# Nanobody Variants Against Protein YhgF from Clostridia

The target was protein YhgF from Clostridia, possibly a single domain of it, and the binder was a nanobody of 125 residues.

Target sequence: MDGVVENCVNNVGVNLNTASPSLLTRVSGINSAVAHNIVIFREENGAFSSRAQLKKVPKLGAKAFEQCAGFMRISESKNVLDNTGVHPESYKAAENLLKLCGYTLSDVSSGAISDLSDRVKLLGEEKAAENLSIGVPTLQDIVKELLRPGRDPRDELPPALLRTDVMSMDDLTAGMELKGTVRNVIDFGAFIDIGVHQDGLVHISQITDKYIKHPSDVLKVGDVVTVWVISVDIAKKRIALTMKPQKVNELHTQ

Starting nanobody sequence: QVQLQESGGGLVQAGGSLRLSCAASGHTSTINTIGWFRQAPGKEREFVGAIRLYDGSTSYADSVKDRFTISRDNAKNTVYLEMNNLKPEDTAVYYCAATVFYDEDTSDPSNYQYWGQGTQVTVSS

Structure prediction before any mutation:
């Protein structure tokens, strides 16, 4: 018996539309009869386009659906969450959490949510749970489900050309000019990947001298931008950035 | 990089009014939020109120709500704390503080990197 295959099912989930009956049988809640019916269903009705269609599979009852749905991946689905570890019961809370943390559904499909836990900490777990009208334990479960190993994180946007002498937060100093890639755009600013394993924040007030209603008026994910370091708080893992031109002497000498 | 100086403190009778000033210098365009804090002898530093410079929105501690008002003069890089209907329990050293970081919680003093020297306000009965 191949323990590597079982570990992949338990950690990654399975592709519902390509998995063999043998592989499907290893999914929680799925016996060989139900696995066979899944294969028959997709051969007769075409590829699954949503997790909800599992409920139409003969002998796949409500208990089996509850047990298996989070392990069934459908890359073809228009609902991005069908290709994640999130159970359908939690979709609304998960979508709201992603929006609150400045992620889009496309960030989920590209695997660009590795900072999710850190962003929840930035907002505060209790504050975030209150905004979503859920308990803190429920919030933690959704974060874990979204971060479950097995989605492909290598769909990241190409990084900007980064300075080779800047590799960690400890290398950053006020006034330092950097190139960065916009990772997310949210109501109060934009997160910028500057190559130090911690995104920096450009607050909406630091984007441009013109009044803008929302950072997306002038920024979009994937933009390569020039930024300057305002300050770094290593203890709280915060990097404040500006996109407004700063004289090097003004920031360095103060 | 940012320097702050409070002024306007002094002695005032209960029921009176006083206006404190917080003058900012240095890299003032990087400031996100200015807060006012106070500390009476033997007590912890207490949040009074804050103003976010981008949109002018303000927040206040419950104990000073409706009596204190924070305003700003961007041309002078100055934030004001107008204190009305002062009470003896308002007696404290008042500090202004600034942060360049965005934070939803403006009341936590640990989120502010720059602090003024403080100005004494004494309210006599």
């Amino acid at each position: 018996m191949d323990g590597v295959v079982e570990n992949c099912v338990n950690n990654v989930g399975v592709n519902l539309n390509t998995a063999s009956p043998s592989l499907l049988t290893r999914v929680s809640g799925i016996n060989s009869a139900v696995a066979h019916n899944i294969v028959i269903f997709r051969e007769e009705n075409g590829a699954f386009s949503s997790r909800a269609q599992l409920k139409k599979v003969p002998k796949l009852g409500a208990k089996a659906f509850e047990q298996c749905a989070g392990f069934m991946r459908i890359s073809e689905s228009k609902n991005v969450l069908d290709n994640t570890g999130v159970h359908p019961e939690s979709y609304k809370a998960a979508e709201n959490l992603l929006k609150l943390c400045g992620y889009t559904l496309s960030d989920v499909s590209s695997g660009a949510i590795s900072d999710l836990s850190d962003r929840v900490k930035l907002l505060g777990e209790e504050k975030a749970a209150e905004n979503l009208s859920i308990g803190v334990p429920t919030l933690q479960d959704i974060v874990k489900e979204l971060l479950r190993p097995g989605r492909d994180p290598r769909d990241e946007l190409p990084p900007a050309l980064l300075r080779t002498d800047v590799m960690s937060m400890d290398d950053l100093t006020a006034g330092m000019e950097l190139k960065g890639t916009v990772r997310n755009v949210i109501d109060f600013g934009a997160f910028i990947d500057i190559g130090v394993h911690q995104d920096g924040l450009v607050h909406i007030s630091q984007i441009t001298d013109k009044y803008i209603k929302h950072p997306s008026d002038v920024l979009k994910v994937g933009d390569v931008v020039t930024v300057w370091v305002i300050s770094v708080d290593i203890a709280k893992k915060r990097i404040a950035l500006t996109m407004k031109p700063q004289k090097v002497n003004e920031l360095h000498t103060q | 990089q940012v320097q702050l100086q409070e002024s306007g403190g002094g002695l005032v009778q209960a029921g009176g009014s006083l206006r404190l000033s917080c003058a900012a210098s240095g890299h003032t365009s990087t400031i996100n939020t200015i807060g006012w804090f106070r500390q009476a002898p033997g007590k912890e530093r207490e949040f009074v109120g804050a103003i976010r410079l981008y949109d002018g929105s303000t927040s206040y501690a419950d104990s000073v709500k409706d009596r204190f008002t924070i305003s700003r003069d961007n041309a002078k890089n100055t934030v004001y704390l107008e204190m009305n209907n002062l009470k003896p329990e308002d007696t404290a050293v008042y500090y202004c503080a600034a942060t360049v970081f965005y934070d939803e919680d403006t009341s936590d003093p640990s989120n502010y990197q720059y602090w003024g020297q403080g100005t004494q306000v004494t309210v006599s009965s």

Every statement about binding here was inferred from computed structures; nothing was measured.

## The site and the starting interface

The modelled site on the target was mixed in character. Strand residues Ile230 to Asp233 and Arg238 to Ala240 offered apolar surface beside charge, Lys236 added a second basic group, and Phe188, Leu201 and His203 lay close by. Glu250 and Leu251 belonged to a helix.

The third binder loop (CDR3) supplied most of the contacts. Binder Phe101 lay against target residues 231 to 233 and 238 to 240, and binder Tyr102 against Phe188, Leu201 and His203. Binder Asp103 formed a salt bridge with target Arg238, while binder Ser110 and Asn111 hydrogen-bonded to Lys236. From the first loop (CDR1), binder His27 met Glu250 and Leu251, Thr30 touched Ile230, and Asn32 hydrogen-bonded to His203. In CDR2, binder Tyr54 reached His203, Ile204, Ser205 and the backbone of Ile212.

## Histidine 27 to isoleucine, asparagine 32 to leucine, phenylalanine 101 to lysine

With the starting design as the baseline, changing histidine 27 to isoleucine, asparagine 32 to leucine and phenylalanine 101 to lysine was predicted to lower affinity for the target by a large margin. The first two replacements removed side chains that had hydrogen-bonded to the Glu250 backbone and to His203. The third took an aromatic ring off the target strands, and the new contacts could not be modelled reliably. Lysine's positive charge near target Arg238 may have contributed, but the three effects cannot be separated. The starting design remained the working design.

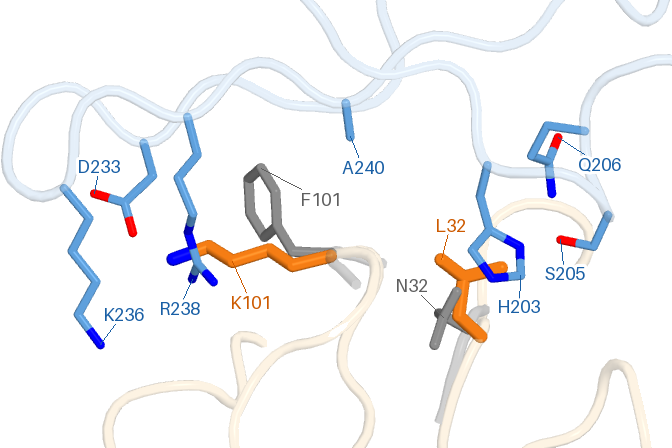
Close-up of phenylalanine 101 to lysine and asparagine 32 to leucine, laid onto the earlier design's pose, with the old side chains gray, the new ones orange and target residues including His203, Asp233 and Arg238 blue. Dashes in these pictures mark polar contacts in a single prediction; the text goes by what most predictions agree on, which may be fewer bonds.

## Threonine 30 to glutamate

In simulations of the complex with the target, the threonine 30 to glutamate variant was predicted to bind much less favorably than the working design. Binder Thr30, in CDR1, had rested against target Ile230. No dependable position emerged for Glu30. Because this was a lone replacement, the loss can be assigned to it, and a likely reason is that a charged side chain suits an apolar isoleucine poorly. Threonine was kept.

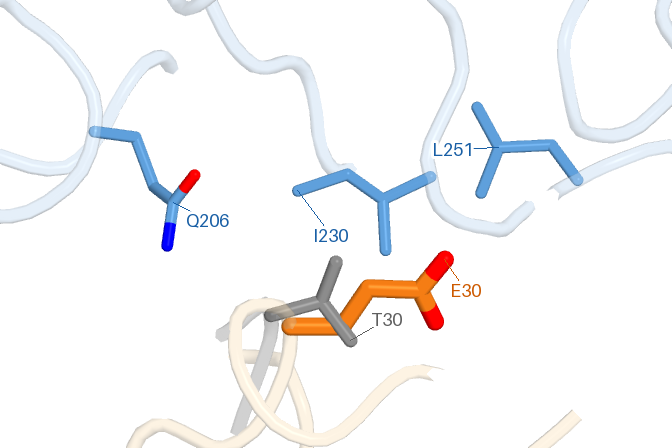
Close-up of threonine 30 to glutamate, laid onto the earlier design's pose, with target residues Gln206, Ile230 and Leu251.

## Asparagine 32 to valine, phenylalanine 101 to tyrosine, glutamine 113 to aspartate

With asparagine 32 changed to valine, phenylalanine 101 to tyrosine and glutamine 113 to aspartate, predicted binding rose plainly. Binder Val32 exchanged a hydrogen bond to target His203 for apolar contact with the same residue. Binder Tyr101 stayed against the strands and gained hydrogen bonds to Ser231 and to the backbone of residues 231 to 233. Binder Gln113 had only grazed Arg238, whereas Asp113 sat near target Asp233, a pairing of like charges. Tyrosine's added polar group, on a ring much like the old one, may have helped, though the variant does not show which replacement mattered. All three were carried forward in the new working design.

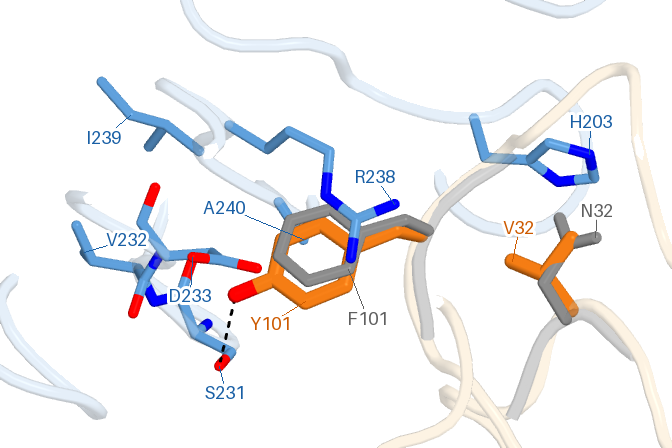
Close-up of phenylalanine 101 to tyrosine and asparagine 32 to valine, with target residues His203, Ser231 to Asp233 and Arg238 to Ala240.

## Valine 32 to aspartate

With the new working design as the baseline, valine 32 to aspartate was predicted to lower affinity for the target sharply. Binder Val32 had lain against target His203, and the contacts of Asp32 could not be placed with confidence. The probable cost was that of putting a charge where a small apolar side chain had sat. Valine 32 stayed.

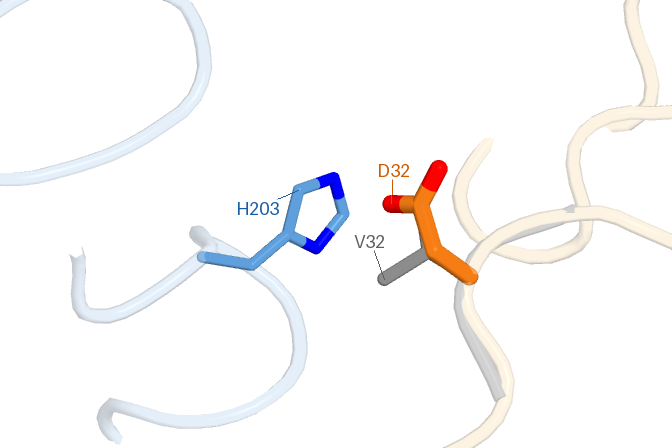
Close-up of valine 32 to aspartate, laid onto the earlier design's pose, with target residue His203.

## Aspartate 113 to tryptophan

In simulations of the complex with the target, the aspartate 113 to tryptophan variant was predicted to bind more favorably than the working design, by a clear step. Binder Asp113, late in CDR3, had faced the like charge of target Asp233. Trp113 instead spread over Ser231, Val232, Asp233, Arg238 and Ala240. Binder Tyr101 shifted as well, gaining contact with Leu122 and Leu201 but giving up its bonds to Ser231 and the Val232 backbone. Removal of the like-charge pairing is one reasonable explanation. Tryptophan 113 joined valine 32 and tyrosine 101 in the working design.

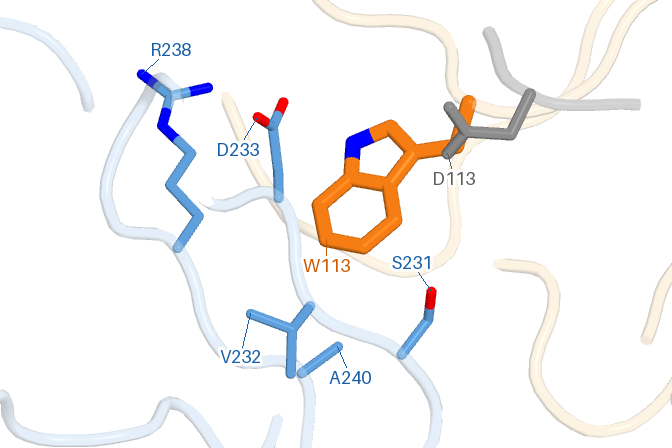
Close-up of aspartate 113 to tryptophan, with target residues Ser231, Val232, Asp233, Arg238 and Ala240.

## Aspartate 103 to histidine

With aspartate 103 changed to histidine, predicted binding fell steeply. Binder Asp103 had paired with target Arg238 through a salt bridge and touched Leu122. His103 could not be positioned reliably. Histidine carries no negative charge to answer the arginine, which probably explains much of the loss. The working design was unchanged.

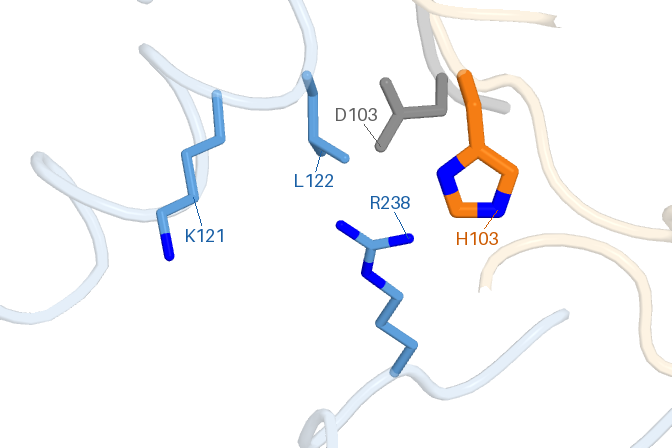
Close-up of aspartate 103 to histidine, laid onto the earlier design's pose, with target residues Lys121, Leu122 and Arg238.

## Serine 110 to leucine

With the working design as the baseline, serine 110 to leucine was predicted to lower affinity for the target greatly. Binder Ser110 had engaged target Lys236 twice, once through its backbone and once through its side chain. Leucine's side chain cannot hydrogen-bond, so at least the second link would be lost, a likely contributor to the result. The variant's own contacts were too uncertain to read. Serine was retained.

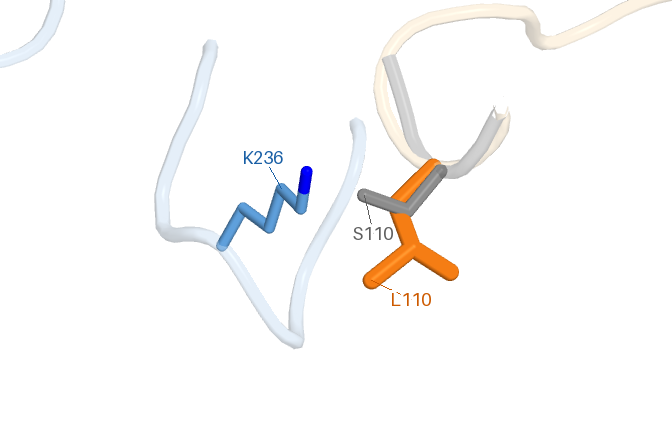
Close-up of serine 110 to leucine, laid onto the earlier design's pose, with target residue Lys236.

## Aspartate 103 to tryptophan

In simulations of the complex with the target, the aspartate 103 to tryptophan variant was predicted to bind far less favorably than the working design. The replacement put a large, neutral aromatic group where binder Asp103 had met target Arg238 and Leu122, and its placement was unclear. As with histidine, the missing negative charge is the simplest explanation. Aspartate 103 remained.

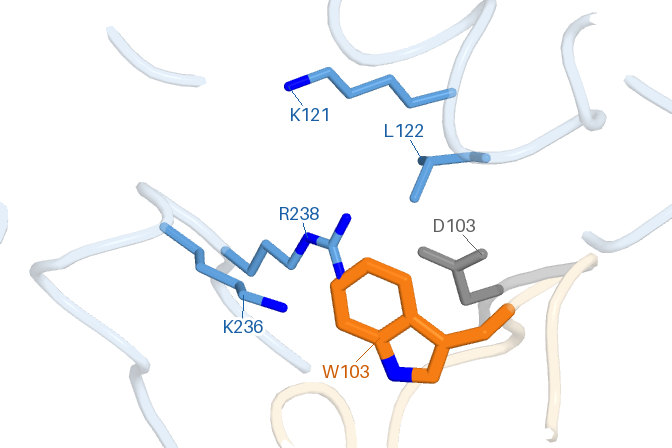
Close-up of aspartate 103 to tryptophan, laid onto the earlier design's pose, with target residues Lys121, Leu122, Lys236 and Arg238.

## Tyrosine 54 to methionine, tyrosine 101 to lysine, tryptophan 113 to leucine

With tyrosine 54 changed to methionine, tyrosine 101 to lysine and tryptophan 113 to leucine, predicted binding dropped by a large amount. Binder Tyr54 had contacted Ile204, Ser205 and Tyr211 and hydrogen-bonded to the Ile212 backbone, while Tyr101 and Trp113 had covered the target strands around Arg238. Three aromatic side chains were lost at once, which may be the common cause, but their shares cannot be told apart. None of the replacements was adopted.

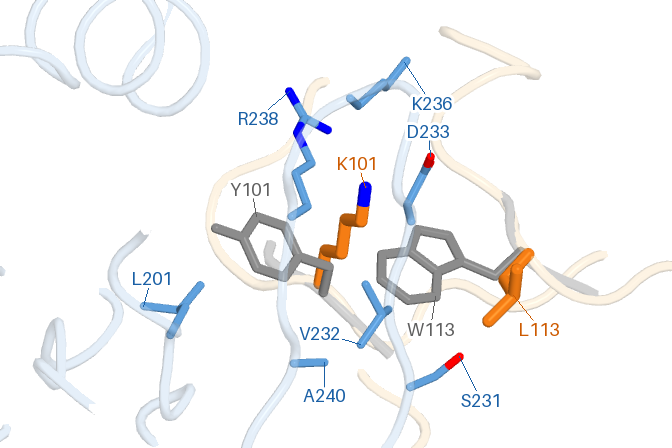
Close-up of tyrosine 101 to lysine and tryptophan 113 to leucine, laid onto the earlier design's pose, with target residues including Leu201, Asp233, Lys236 and Arg238.

## Aspartate 103 to tyrosine

With the working design as the baseline, aspartate 103 to tyrosine was predicted to lower affinity for the target severely. Here the new side chain could be followed: binder Tyr103 made only glancing contact with target Lys236 and Arg238, and the salt bridge was gone. Neighboring binder residues also let go of the target, with Tyr101 leaving Leu122 and Glu104 losing its backbone pairing with Leu122 and its contact with Leu123. New contacts from binder Tyr54 to His203 and Tyr114 to Ser231 evidently did not compensate. Aspartate 103 was kept.

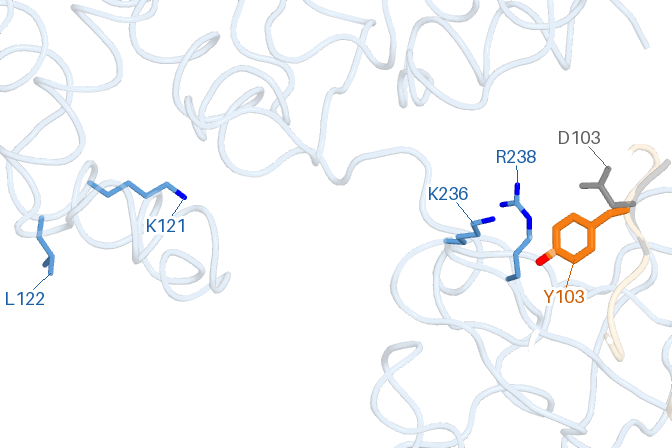
Close-up of aspartate 103 to tyrosine, with target residues Lys121, Leu122, Lys236 and Arg238.

## Tyrosine 102 to methionine

In simulations of the complex with the target, the tyrosine 102 to methionine variant was predicted to bind much less favorably than the working design. Binder Tyr102 had lain against target Phe188 and His203, both of them ring-bearing residues. Methionine is apolar but not aromatic, and that difference may account for the loss; its contacts were not resolved. Tyrosine 102 stayed in place.

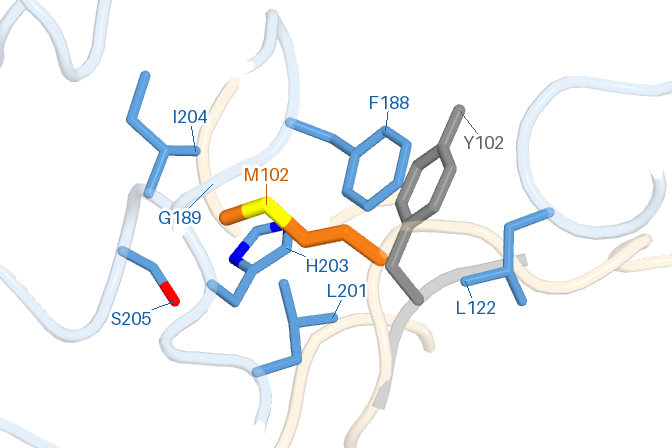
Close-up of tyrosine 102 to methionine, laid onto the earlier design's pose, with target residues including Phe188, Leu201 and His203.

## Threonine 30 to tyrosine, glutamate 104 to glutamine, asparagine 111 to serine

With threonine 30 changed to tyrosine, glutamate 104 to glutamine and asparagine 111 to serine, predicted binding fell heavily. Binder Thr30 had touched Ile230, Glu104 had held a salt bridge to target Lys127, and Asn111 had hydrogen-bonded to Lys236 and Arg238. Glutamine is neutral and so cannot keep the salt bridge, a possible factor among three that were not isolated. The working design was left as it stood.

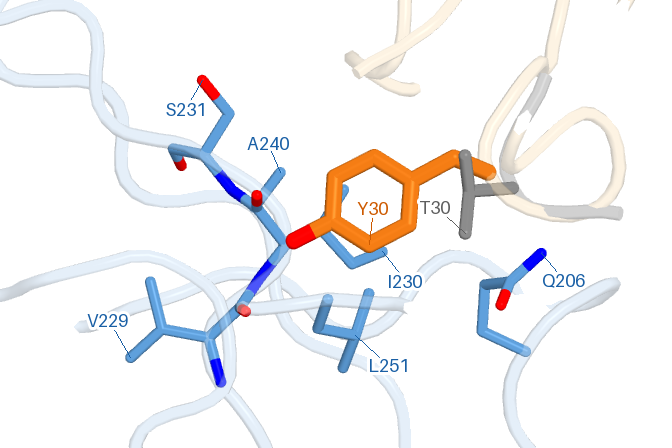
Close-up of threonine 30 to tyrosine, laid onto the earlier design's pose, with target residues including Gln206, Ile230 and Leu251.

## Serine 29 to arginine, tyrosine 101 to aspartate, asparagine 111 to aspartate

With the working design as the baseline, changing serine 29 to arginine, tyrosine 101 to aspartate and asparagine 111 to aspartate was predicted to lower affinity for the target by a wide margin. Binder Ser29 had bonded to Gln206 through its backbone, Tyr101 had covered Leu122, Leu201 and the strand from Arg238 to Ala240, and Asn111 had bonded to Lys236 and Arg238. Aspartate would bring charge to the largely apolar ground under Tyr101, a plausible but unisolated cause. All three original residues were retained.

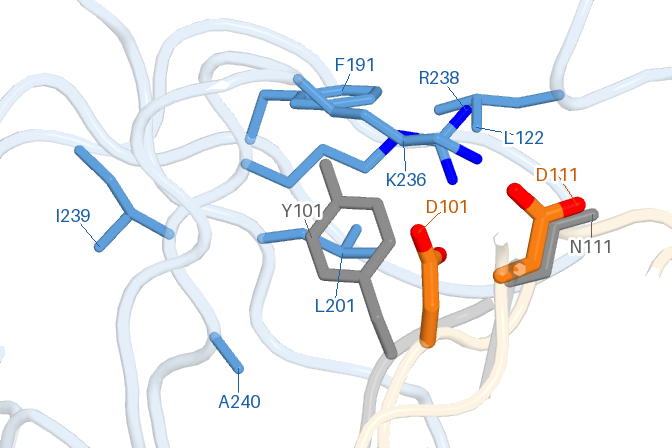
Close-up of tyrosine 101 to aspartate and asparagine 111 to aspartate, laid onto the earlier design's pose, with target residues including Leu122, Leu201, Lys236 and Arg238.

## Tryptophan 113 to glutamine

In simulations of the complex with the target, the tryptophan 113 to glutamine variant was predicted to bind about as favorably as the working design. Binder Gln113 kept no lasting contact with the target, although Trp113 had touched five residues. Binder Tyr101 recovered its bonds to Ser231 and the Val232 backbone while leaving Leu122 and Leu201, an exchange that may have balanced the loss. The result also suggests that the earlier gain at this position owed more to removing aspartate than to tryptophan itself. With no improvement, tryptophan stayed in the working design.

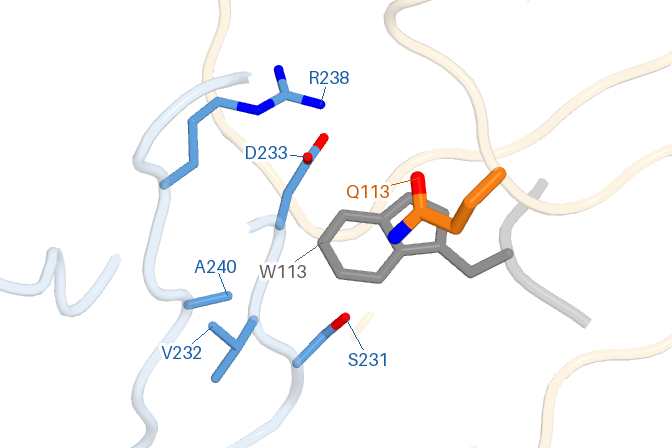
Close-up of tryptophan 113 to glutamine, with target residues Ser231, Val232, Asp233, Arg238 and Ala240.

## Aspartate 103 to leucine

With aspartate 103 changed to leucine, predicted binding fell by a large margin. Leucine might have suited target Leu122, but it could not form the salt bridge to Arg238, the likelier reason for the loss. No reliable contacts were seen for it. Aspartate 103 was again kept.

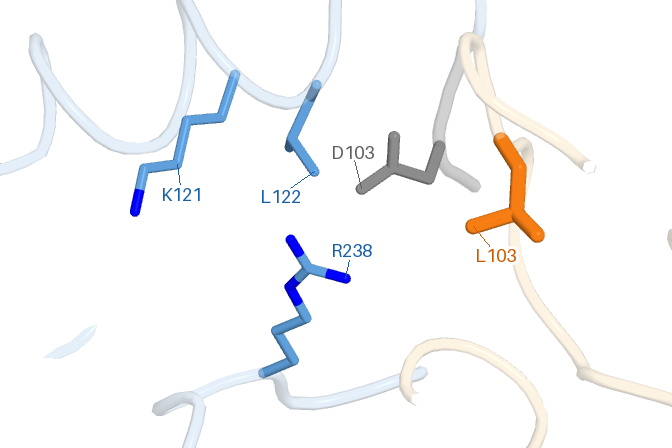
Close-up of aspartate 103 to leucine, laid onto the earlier design's pose, with target residues Lys121, Leu122 and Arg238.

## Valine 32 to tyrosine, tyrosine 101 to phenylalanine, tryptophan 113 to arginine

With the working design as the baseline, changing valine 32 to tyrosine, tyrosine 101 to phenylalanine and tryptophan 113 to arginine was predicted to lower affinity for the target strongly. Binder Val32 had touched His203, and Tyr101 and Trp113 had shared the surface around Arg238. Arginine 113 would bring a positive charge toward that target arginine, one possible source of the loss. The contacts were too uncertain to apportion it, and the working design was not altered.

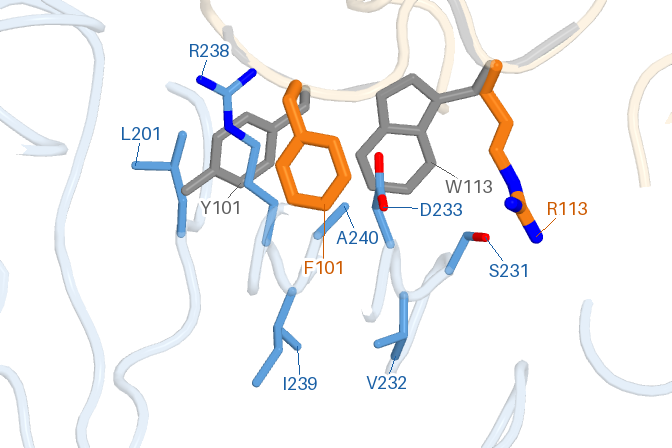
Close-up of tyrosine 101 to phenylalanine and tryptophan 113 to arginine, laid onto the earlier design's pose, with target residues including Leu201, Asp233, Arg238 and Ala240.

## Tyrosine 102 to tryptophan, serine 110 to tryptophan, tryptophan 113 to serine

In simulations of the complex with the target, the variant with tyrosine 102 to tryptophan, serine 110 to tryptophan and tryptophan 113 to serine was predicted to bind far less favorably than the working design. Binder Tyr102 had met Phe188 and His203, Ser110 had bonded to Lys236, and Trp113 had covered the strands. Tryptophan is much bulkier than serine, so crowding at position 110 is a possible cause, though not a demonstrated one. The working design was kept.

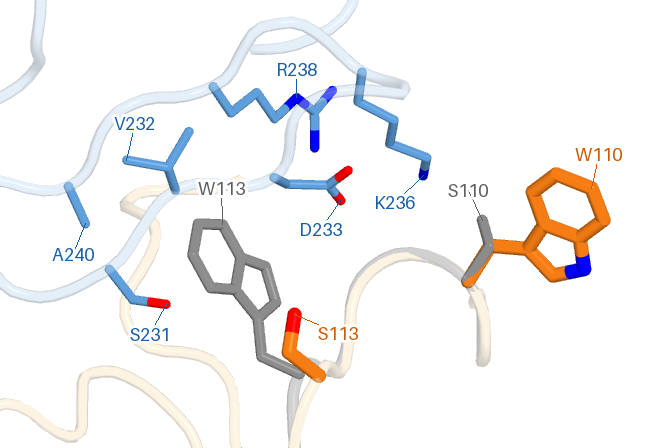
Close-up of tryptophan 113 to serine and serine 110 to tryptophan, laid onto the earlier design's pose, with target residues including Ser231, Asp233, Lys236 and Arg238.

## The final design

The best design overall was the one carrying valine 32, tyrosine 101 and tryptophan 113, predicted to bind better than the starting nanobody.

Final nanobody sequence: QVQLQESGGGLVQAGGSLRLSCAASGHTSTIVTIGWFRQAPGKEREFVGAIRLYDGSTSYADSVKDRFTISRDNAKNTVYLEMNNLKPEDTAVYYCAATVYYDEDTSDPSNYWYWGQGTQVTVSS

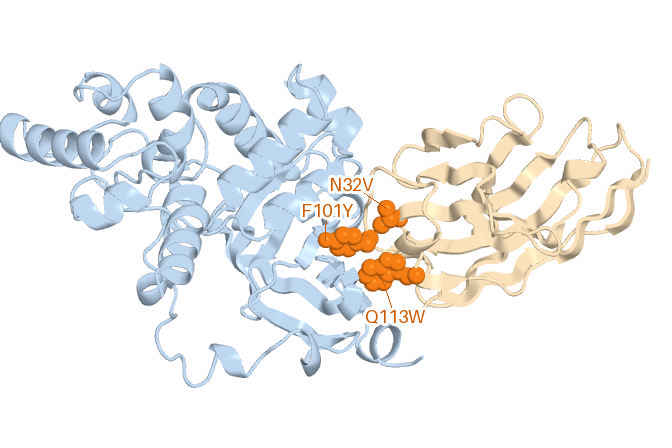
The whole final complex, with the target pale blue, the binder pale orange and the side chains that differ from the start shown as orange spheres.

## What this target wants from a binder

The predictions placed the heart of the interface in CDR3. Their clearest demand was for aspartate at binder position 103, opposite target Arg238: histidine, tryptophan, tyrosine and leucine each failed there alone. A negative charge appeared to matter more than size or apolar surface, although glutamate was never tried.

Single replacements also favored tyrosine over methionine at position 102, beside target Phe188 and His203, and serine over leucine at position 110, beside Lys236. In CDR1 they favored keeping charge away from target Ile230 and His203, with threonine preferred to glutamate at position 30 and valine to aspartate at position 32.

Other lessons are less certain. Position 101 appeared to want an aromatic side chain, tyrosine in the best design, but lysine, aspartate and phenylalanine were tested there only in company. At position 113 the predictions favored avoiding aspartate near target Asp233, while tryptophan and glutamine were about equal. Binder His27, Ser29, Tyr54, Glu104 and Asn111 all made contacts worth preserving, yet they were changed only within groups, so their individual importance remains open.